# Designing a helical minibinder for 7,8-dihydroneopterin aldolase

The target is 7,8-dihydroneopterin aldolase from Balneicella halophila, an enzyme of folate biosynthesis.

Target sequence: MKKGIIRIEDMKFYAYHGCFDKEKVVGTPFAVSVRMEYDASKAMESDDIDDALNYQKAYELIAEEMQETSNLLEHVAQRILNCLYDNFSELCFARVQVKKIAPPMGGEMSNVSLTLER

The site spans strand residues K12, F13, Y14, T28, P29, F30 and I101, helical residues K22, E23, V25 and V26, and loop residues Y16, F20, G27 and A102 to M105. The binder has 68 residues and meets this surface with two helices.

Starting binder: QKEKEEDLKFYEELAESAFKYFIRLKKKLEKAIKKGDPDEAADLAWLAIMTYKRMNRAIYAYDEVLQQ

Predicted structure:
Amino acid sequence: MKKGIIRIEDMKFYAYHGCFDKEKVVGTPFAVSVRMEYDASKAMESDDIDDALNYQKAYELIAEEMQETSNLLEHVAQRILNCLYDNFSELCFARVQVKKIAPPMGGEMSNVSLTLER
Amino acid sequence: QKEKEEDLKFYEELAESAFKYFIRLKKKLEKAIKKGDPDEAADLAWLAIMTYKRMNRAIYAYDEVLQQ
């Protein structure tokens, strides 16, 4: 098996995740990054896009998950992991980082992020 | 009544802080453009637009609460 690694860095969204009702009203800019490790052996030989992990499809799936509001960063990150594994059978490992940029609550900070792996 | 006053204060303060942040981002964007750093400039521009959006949503939410 030849391991392939795809990274999609800083996929940008405006979304409404959060526990606080007012946060859900105003929304927040987010950045999502993923690392996906997969068996690239078939794509390396065939040169066929259908044998590769389609990162455009991964982006679209993640965008759909970001449209559905969650209370916790842990929950949206888990939904994204579930979605990736449900759609890519060749996936061996995934790391998802959900970054909430300039959150409207609490102290002064650039961002808060949560990373999950499976 | 007290919840209404608290909500109005929250949205007013959020709109003000979003505007102040937008001004800081605009200054950083001007510097990134002068430096000729297109990736940094693109990121700052996107964040500035998103921050302006949040300001407007806070203003809209303020008006919604005020009309209650």
């Amino acid at each position: 098996m030849k391991k392939g690694i795809i990274r999609i860095e800083d996929m940008k969204f405006y979304a409404y995740h959060g526990c606080f009702d007012k946060e859900k009203v105003v929304g927040t800019p987010f950045a999502v990054s993923v690392r996906m490790e997969y068996d690239a052996s078939k794509a390396m030989e065939s040169d066929d896009i259908d044998d590769a992990l389609n990162y455009q499809k991964a982006y679209e799936l993640i965008a759909e998950e970001m449209q559905e509001t969650s209370n916790l960063l842990e929950h949206v990150a888990q939904r994204i992991l579930n979605c990736l594994y449900d759609n890519f059978s060749e996936l061996c490992f995934a790391r998802v980082q959900v970054k909430k940029i300039a959150p409207p609550m609490g102290g002064e900070m650039s961002n808060v992020s949560l990373t999950l792996e499976r | 009544q007290k919840e209404k006053e608290e909500d109005l204060k929250f949205y007013e303060e959020l709109a003000e802080s979003a505007f102040k942040y937008f001004i800081r981002l605009k200054k950083k964007l001007e510097k990134a453009i002068k430096k000729g750093d297109p990736d940094e400039a693109a990121d700052l521009a996107w964040l500035a637009i998103m921050t302006y959006k949040r300001m407007n949503r806070a203003i809209y939410a303020y008006d919604e609460v005020l009309q209650q």

All structures and binding outcomes here are computed, and none has experimental support. Each trial makes substitutions in the current lead, the best design so far, and is compared with it. Target residues are always labelled as such; all others belong to the binder.

## Trial 1: F10Y and R54Q

Per the model, binding after F10Y and R54Q moves upward from the starting design. In the first helix, Y10 keeps the contact with target K22 and trades target M105 for target F20. In the second, R54 lay against target V26 and hydrogen-bonded to the backbone of target A102. The shorter, neutral Q54 instead meets target Y14 and P103 and bonds to the backbone of target G27, which may seat the helix better. Either substitution could be responsible, and both enter the current lead.

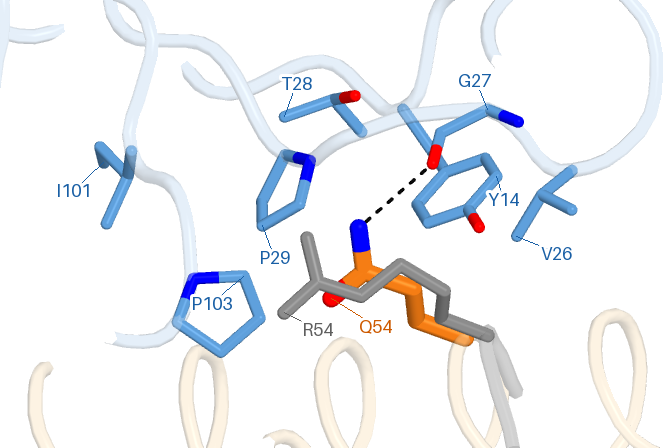
R54Q near target Y14, G27 and P103, with the old side chain gray, the new one orange and target residues blue. Here and below, any dashes link polar atoms that lie close in one sampled model; some don't hold up in repeat predictions, and the text doesn't count them.

## Trial 2: S17A and T51M

S17A with T51M leaves the predicted hold on the target tighter. In the first helix, position 17 gives up a hydrogen bond to the backbone of target P104 and rests against target P103. In the second, T51 had no stable contact, whereas the longer M51 reaches target P29 and P103. Covering proline rings with nonpolar side chains plausibly explains the gain. Both substitutions are carried forward.

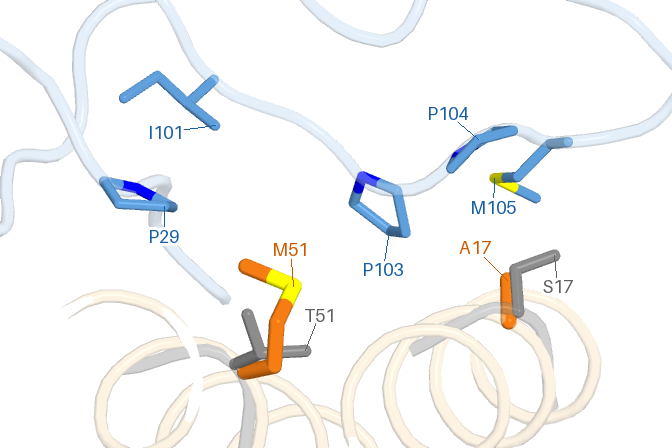
S17A and T51M beside target P29, P103 and P104.

## Trial 3: Q1N and K35E

Under Q1N and K35E, predicted binding is essentially unaffected. Neither the N-terminal residue nor position 35 in the first helix engages the target before or after, which probably explains why even a charge reversal matters little. The current lead stays.

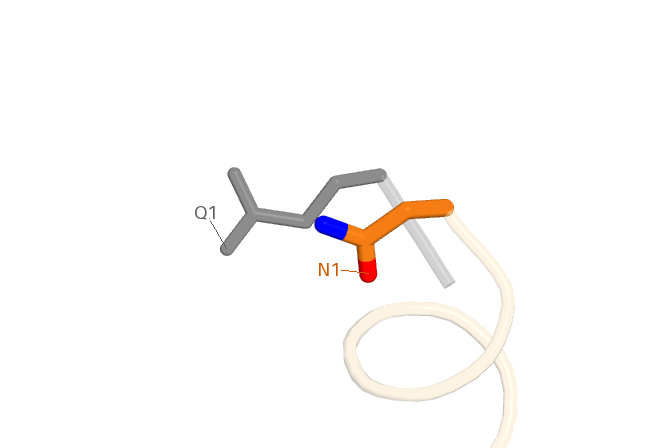
Q1N, with no target residue near enough to draw.

## Trial 4: D39K and Y52L

Scoring D39K with Y52L suggests roughly unchanged binding. Both positions lie in the second helix, and neither their old nor their new side chains make a lasting target contact. The pair is not kept.

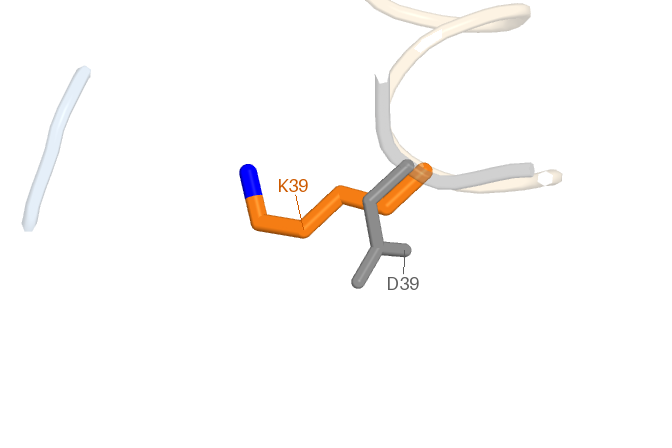
D39K, with no target residue within drawing range.

## Trial 5: W46Y and K53L

Per the model, binding after W46Y and K53L moves downward. The broad ring of W46 covers target K12, P29 and I101, but Y46 keeps only target K12, and neighbouring L47 also loses target P29. L53 still touches target Y14, as the lysine did. Poorer coverage of the strands is a likely cause, though the lost charge may also matter. The current lead stays.

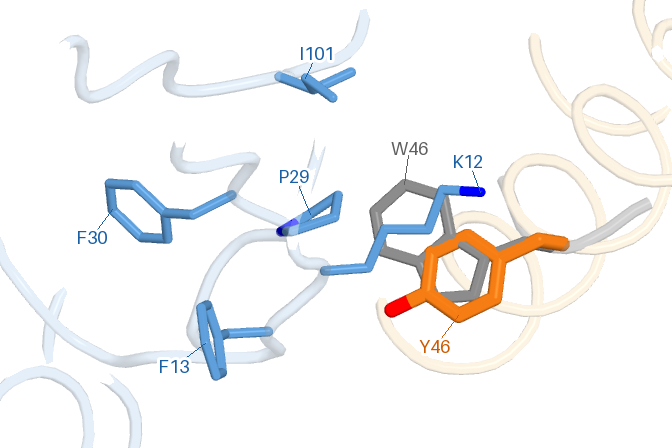
W46Y beside target K12, P29 and I101.

## Trial 6: E13M and K53A

E13M with K53A leaves the modelled hold much looser. E13 only grazed target M105, and M13 finds no stable partner. Alanine at 53 lacks the carbon chain that lysine lays against target Y14. A17, Y21 and M51 also lose target P103, so the cost may come from a wider rearrangement. Neither substitution is kept.

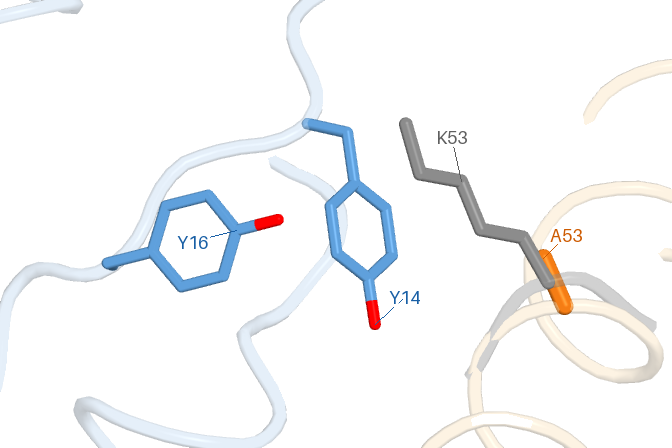
K53A near target Y14 and Y16.

## Trial 7: K2P, A18S, D39K and E40K

Under K2P, A18S, D39K and E40K together, predicted binding is better. Positions 2, 39 and 40 stay clear of the target, and S18 brushes target P103 just as alanine did. The contacts do not explain this result. Greater positive charge or an effect on the binder's own fold is possible, but untested. All four enter the current lead.

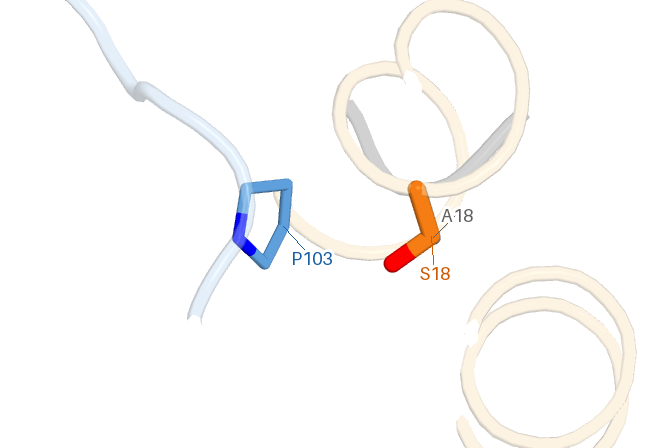
A18S next to target P103.

## Trial 8: E6D and Y11E

Scoring E6D with Y11E suggests far poorer binding. Shortening E6 removes only a marginal contact with target K22. The Y11 ring lies against both target K22 and V26, while E11 retains just the lysine, and L14 loses target P103. A carboxylate is probably a poor replacement for a ring beside a nonpolar valine. The current lead stays.

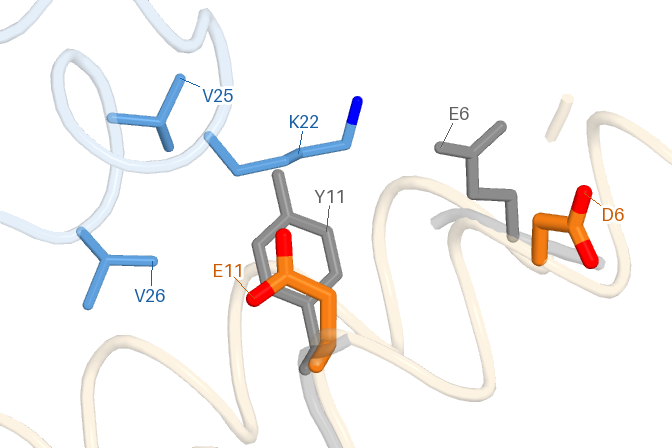
Y11E and E6D beside target K22, V25 and V26.

## Trial 9: S18Q, L47F, K53A and A58R

Per the model, binding after S18Q, L47F, K53A and A58R falls sharply. No reliable bound arrangement emerges, so there are no new contacts to read. In the current lead, L47 sits against target P29 and I101, K53 meets target Y14, and S18 and A58 skim target P103 and V26 respectively. Three side chains grow at the interface, so crowding is conceivable, but none can be singled out. All four are discarded.

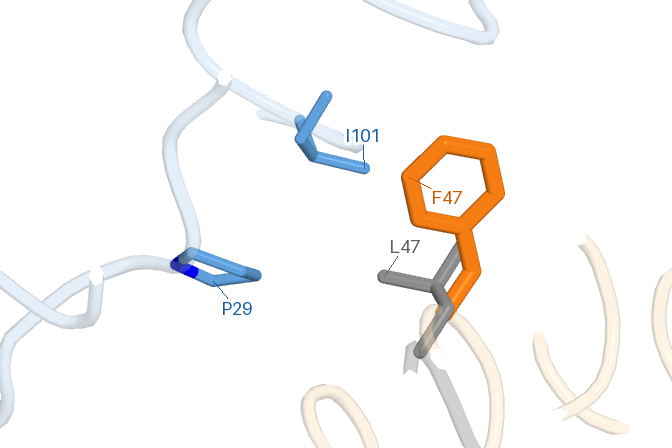
L47F with target P29 and I101.

## Trial 10: M50L and R57V

M50L with R57V leaves the predicted hold far looser. L50 preserves methionine's contacts with target Y14 and P29. R57, further along the second helix, touches target Y14, Y16 and V26 and hydrogen-bonds to the backbone of target V25 and V26. Valine has neither the reach nor the side-chain donors, and keeps only a nonpolar contact with target V26. That loss is the likelier cause, and the current lead stays.

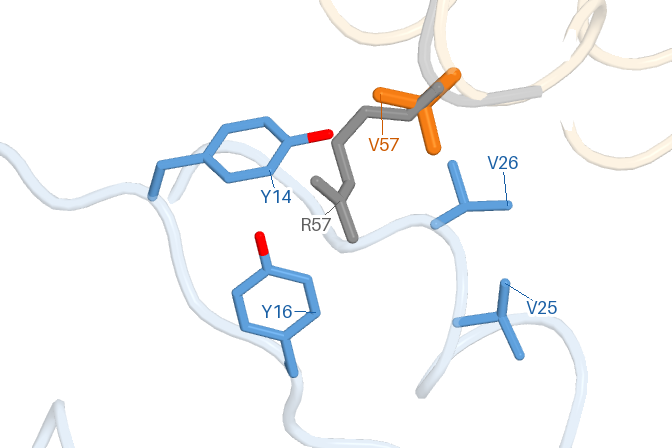
R57V near target Y14, Y16, V25 and V26.

## Trial 11: L14P and W46Q

Under L14P and W46Q, computed binding is much worse. L14 spans target V26 and P103, but P14 meets only target P104, and proline tends to disrupt a helix. Q46 keeps target K12 and, like tyrosine earlier, loses target P29 and I101. The binder shifts, pulling D7 and Y11 off target K22 and breaking the D7 salt bridge. Either substitution could contribute, and neither is kept.

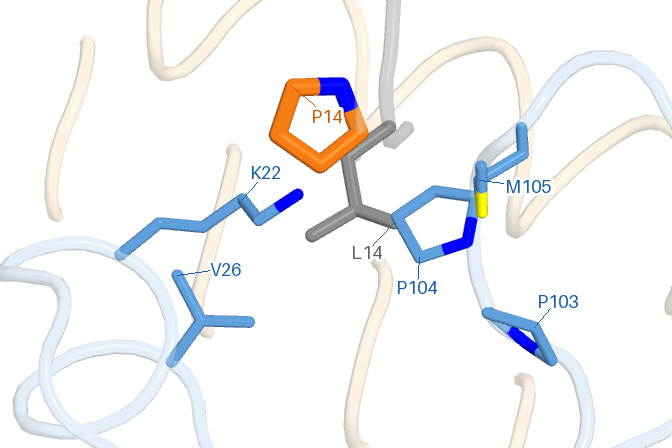
L14P near target V26, P103 and P104.

## Trial 12: L14F and A17G

Scoring L14F with A17G suggests poorer binding. F14 keeps target V26 but meets target P104 in place of P103. Glycine removes the methyl group with which A17 touched target P103 and M105, and it favors a helix less. Y21 and M51 lose target P103 too, hinting that this loop needs closely matched side-chain sizes. The current lead stays.

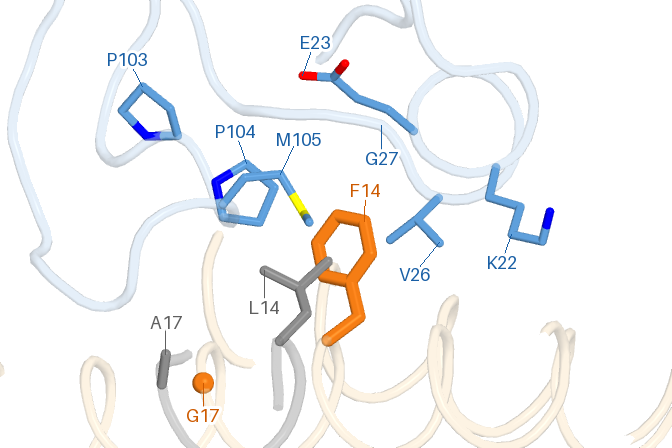
L14F and A17G beside target V26, P103, P104 and M105.

## Trial 13: Y11K and K53L

Per the model, binding after Y11K and K53L drops steeply. K11 loses target V26 and scarcely reaches target K22, while the salt bridge from D7 to that lysine disappears. Repulsion between the two lysines may compound the loss of the ring. L53 again keeps target Y14 while L47 loses target P29, so it may share the cost. The pair is discarded.

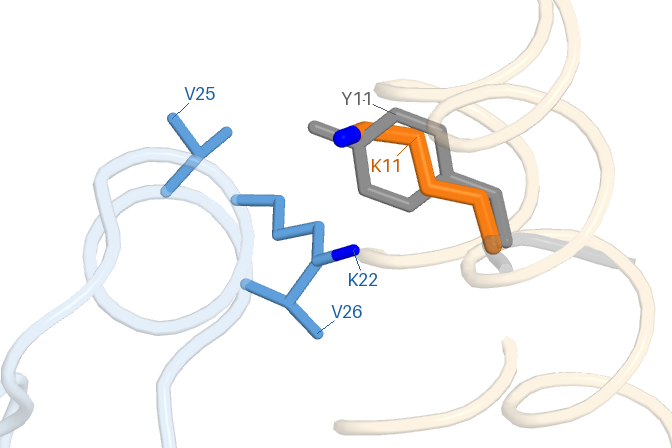
Y11K beside target K22, V25 and V26.

## Trial 14: Q54R and Q67A

Q54R with Q67A leaves the modelled hold looser. Position 67 has no lasting target contact in either form, which points to the restored arginine. R54 meets target V26 and P104 and bonds to the backbone of target A102, giving up glutamine's contacts with target Y14 and G27. L14, A17 and Y21 all lose target P103. In agreement with trial 1, glutamine appears to fit better, and the current lead stays.

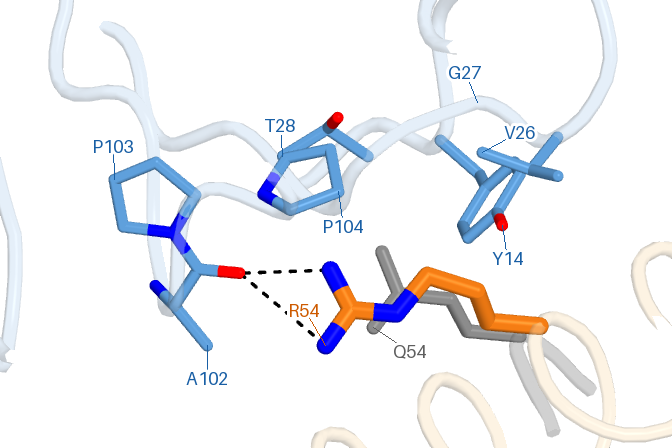
Q54R among target Y14, V26, G27, A102 and P104.

## Trial 15: Y11H and D43N

Under Y11H and D43N, predicted binding is worse. The smaller H11 ring keeps target K22 but misses target V26, as glutamate and lysine did here. In the second helix, N43 turns the salt bridge with target K12 into a hydrogen bond, and L47 loses target P29. Both substitutions may cost something, and neither is kept.

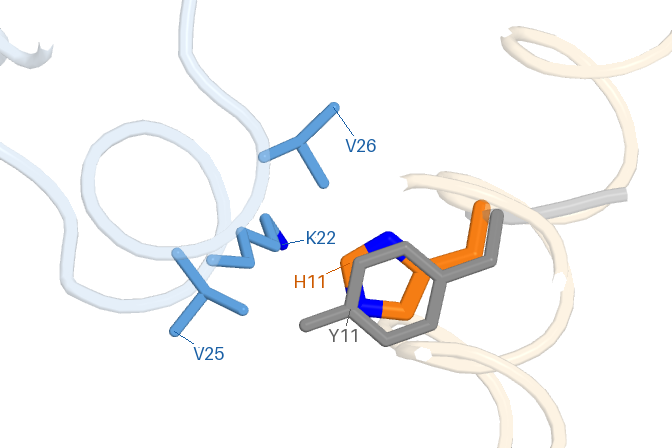
Y11H beside target K22, V25 and V26.

## Trial 16: A17N, M51Q, K53A and R57E

Scoring A17N, M51Q, K53A and R57E suggests much poorer binding. Polar N17 loses target P103 and M105, Q51 only skims target P29, P103 and M109, and A53 hardly reaches target Y14. E57 forms hydrogen bonds with target Y14, Y16 and the G27 backbone, but loses those to the backbone of target V25 and V26. The new bonds apparently cannot offset the combined losses. The current lead stays.

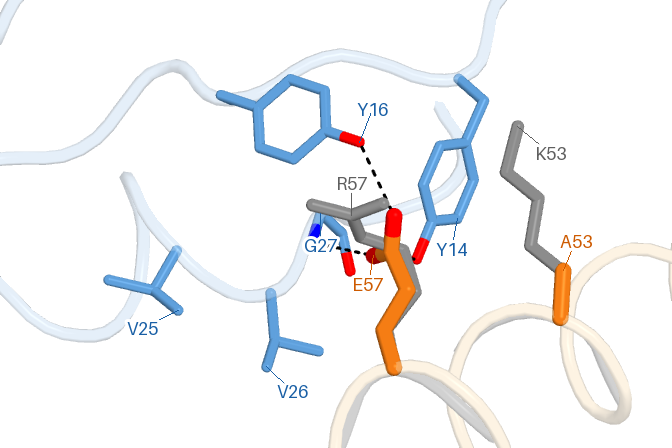
R57E and K53A near target Y14, Y16, V25, V26 and G27.

## Trial 17: Y10R and A58L

Y10R with A58L leaves the predicted hold far looser. R10 loses the aromatic contact with target F20 and puts a positive charge beside target K22. L58 presses against target V26, which alanine only brushed, but Y11 and L14 both lose that valine. The leucine may be displacing the first helix, though the two effects cannot be separated. Neither substitution is kept.

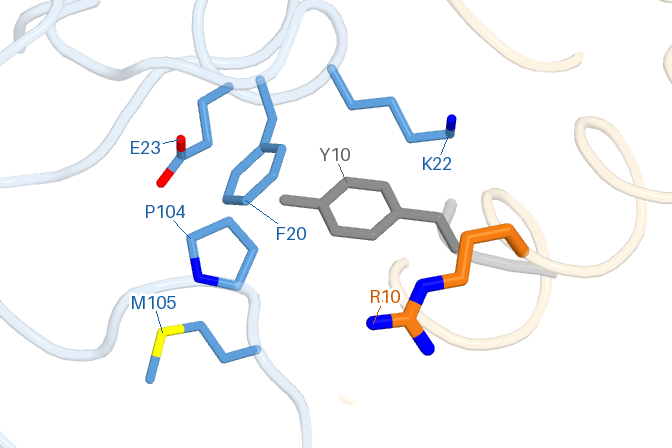
Y10R beside target F20 and K22.

## What the target wants from a binder

The best design comes from trial 7 and carries K2P, F10Y, S17A, A18S, D39K, E40K, T51M and R54Q. Its interface is modelled with confidence, and its predicted binding is far better than that of the start.

Final binder: QPEKEEDLKYYEELAEASFKYFIRLKKKLEKAIKKGDPKKAADLAWLAIMMYKQMNRAIYAYDEVLQQ

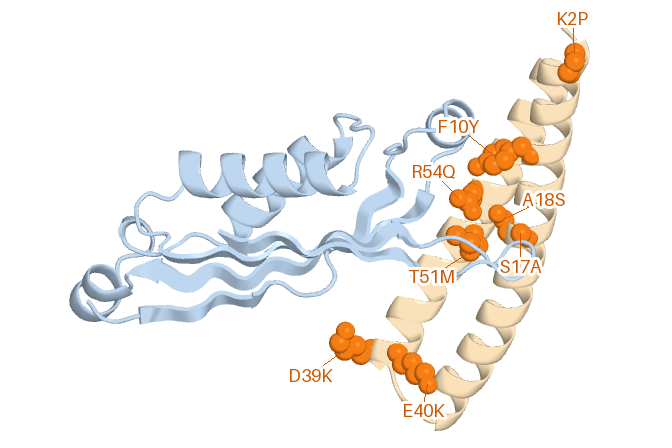
The final complex, with the target pale blue, the binder pale orange and side chains that differ from the start as orange spheres.

Most substitutions were tried in groups, so preferences at single positions are inferences. Along the first helix, the predictions favor an acidic D7 paired with target K22, and aromatic rings at 10 and 11 against target F20, K22 and V26. Leucine at 14, a small alanine at 17 and the Y21 ring cover the loop around target P103.

Along the second helix, they favor an acidic D43 opposite target K12 and large nonpolar side chains (W46, L47, M50 and M51) around target P29 and its neighbours. The long K53 rests against target Y14. Glutamine at 54 and arginine at 57 supply hydrogen bonds to the target backbone from V25 to G27.

The predictions argue against charged replacements for the rings at 10 and 11, proline or phenylalanine at 14, and glycine or asparagine at 17. They also disfavor smaller residues at 46, 53 and 57, arginine at 54, and probably added bulk at 58.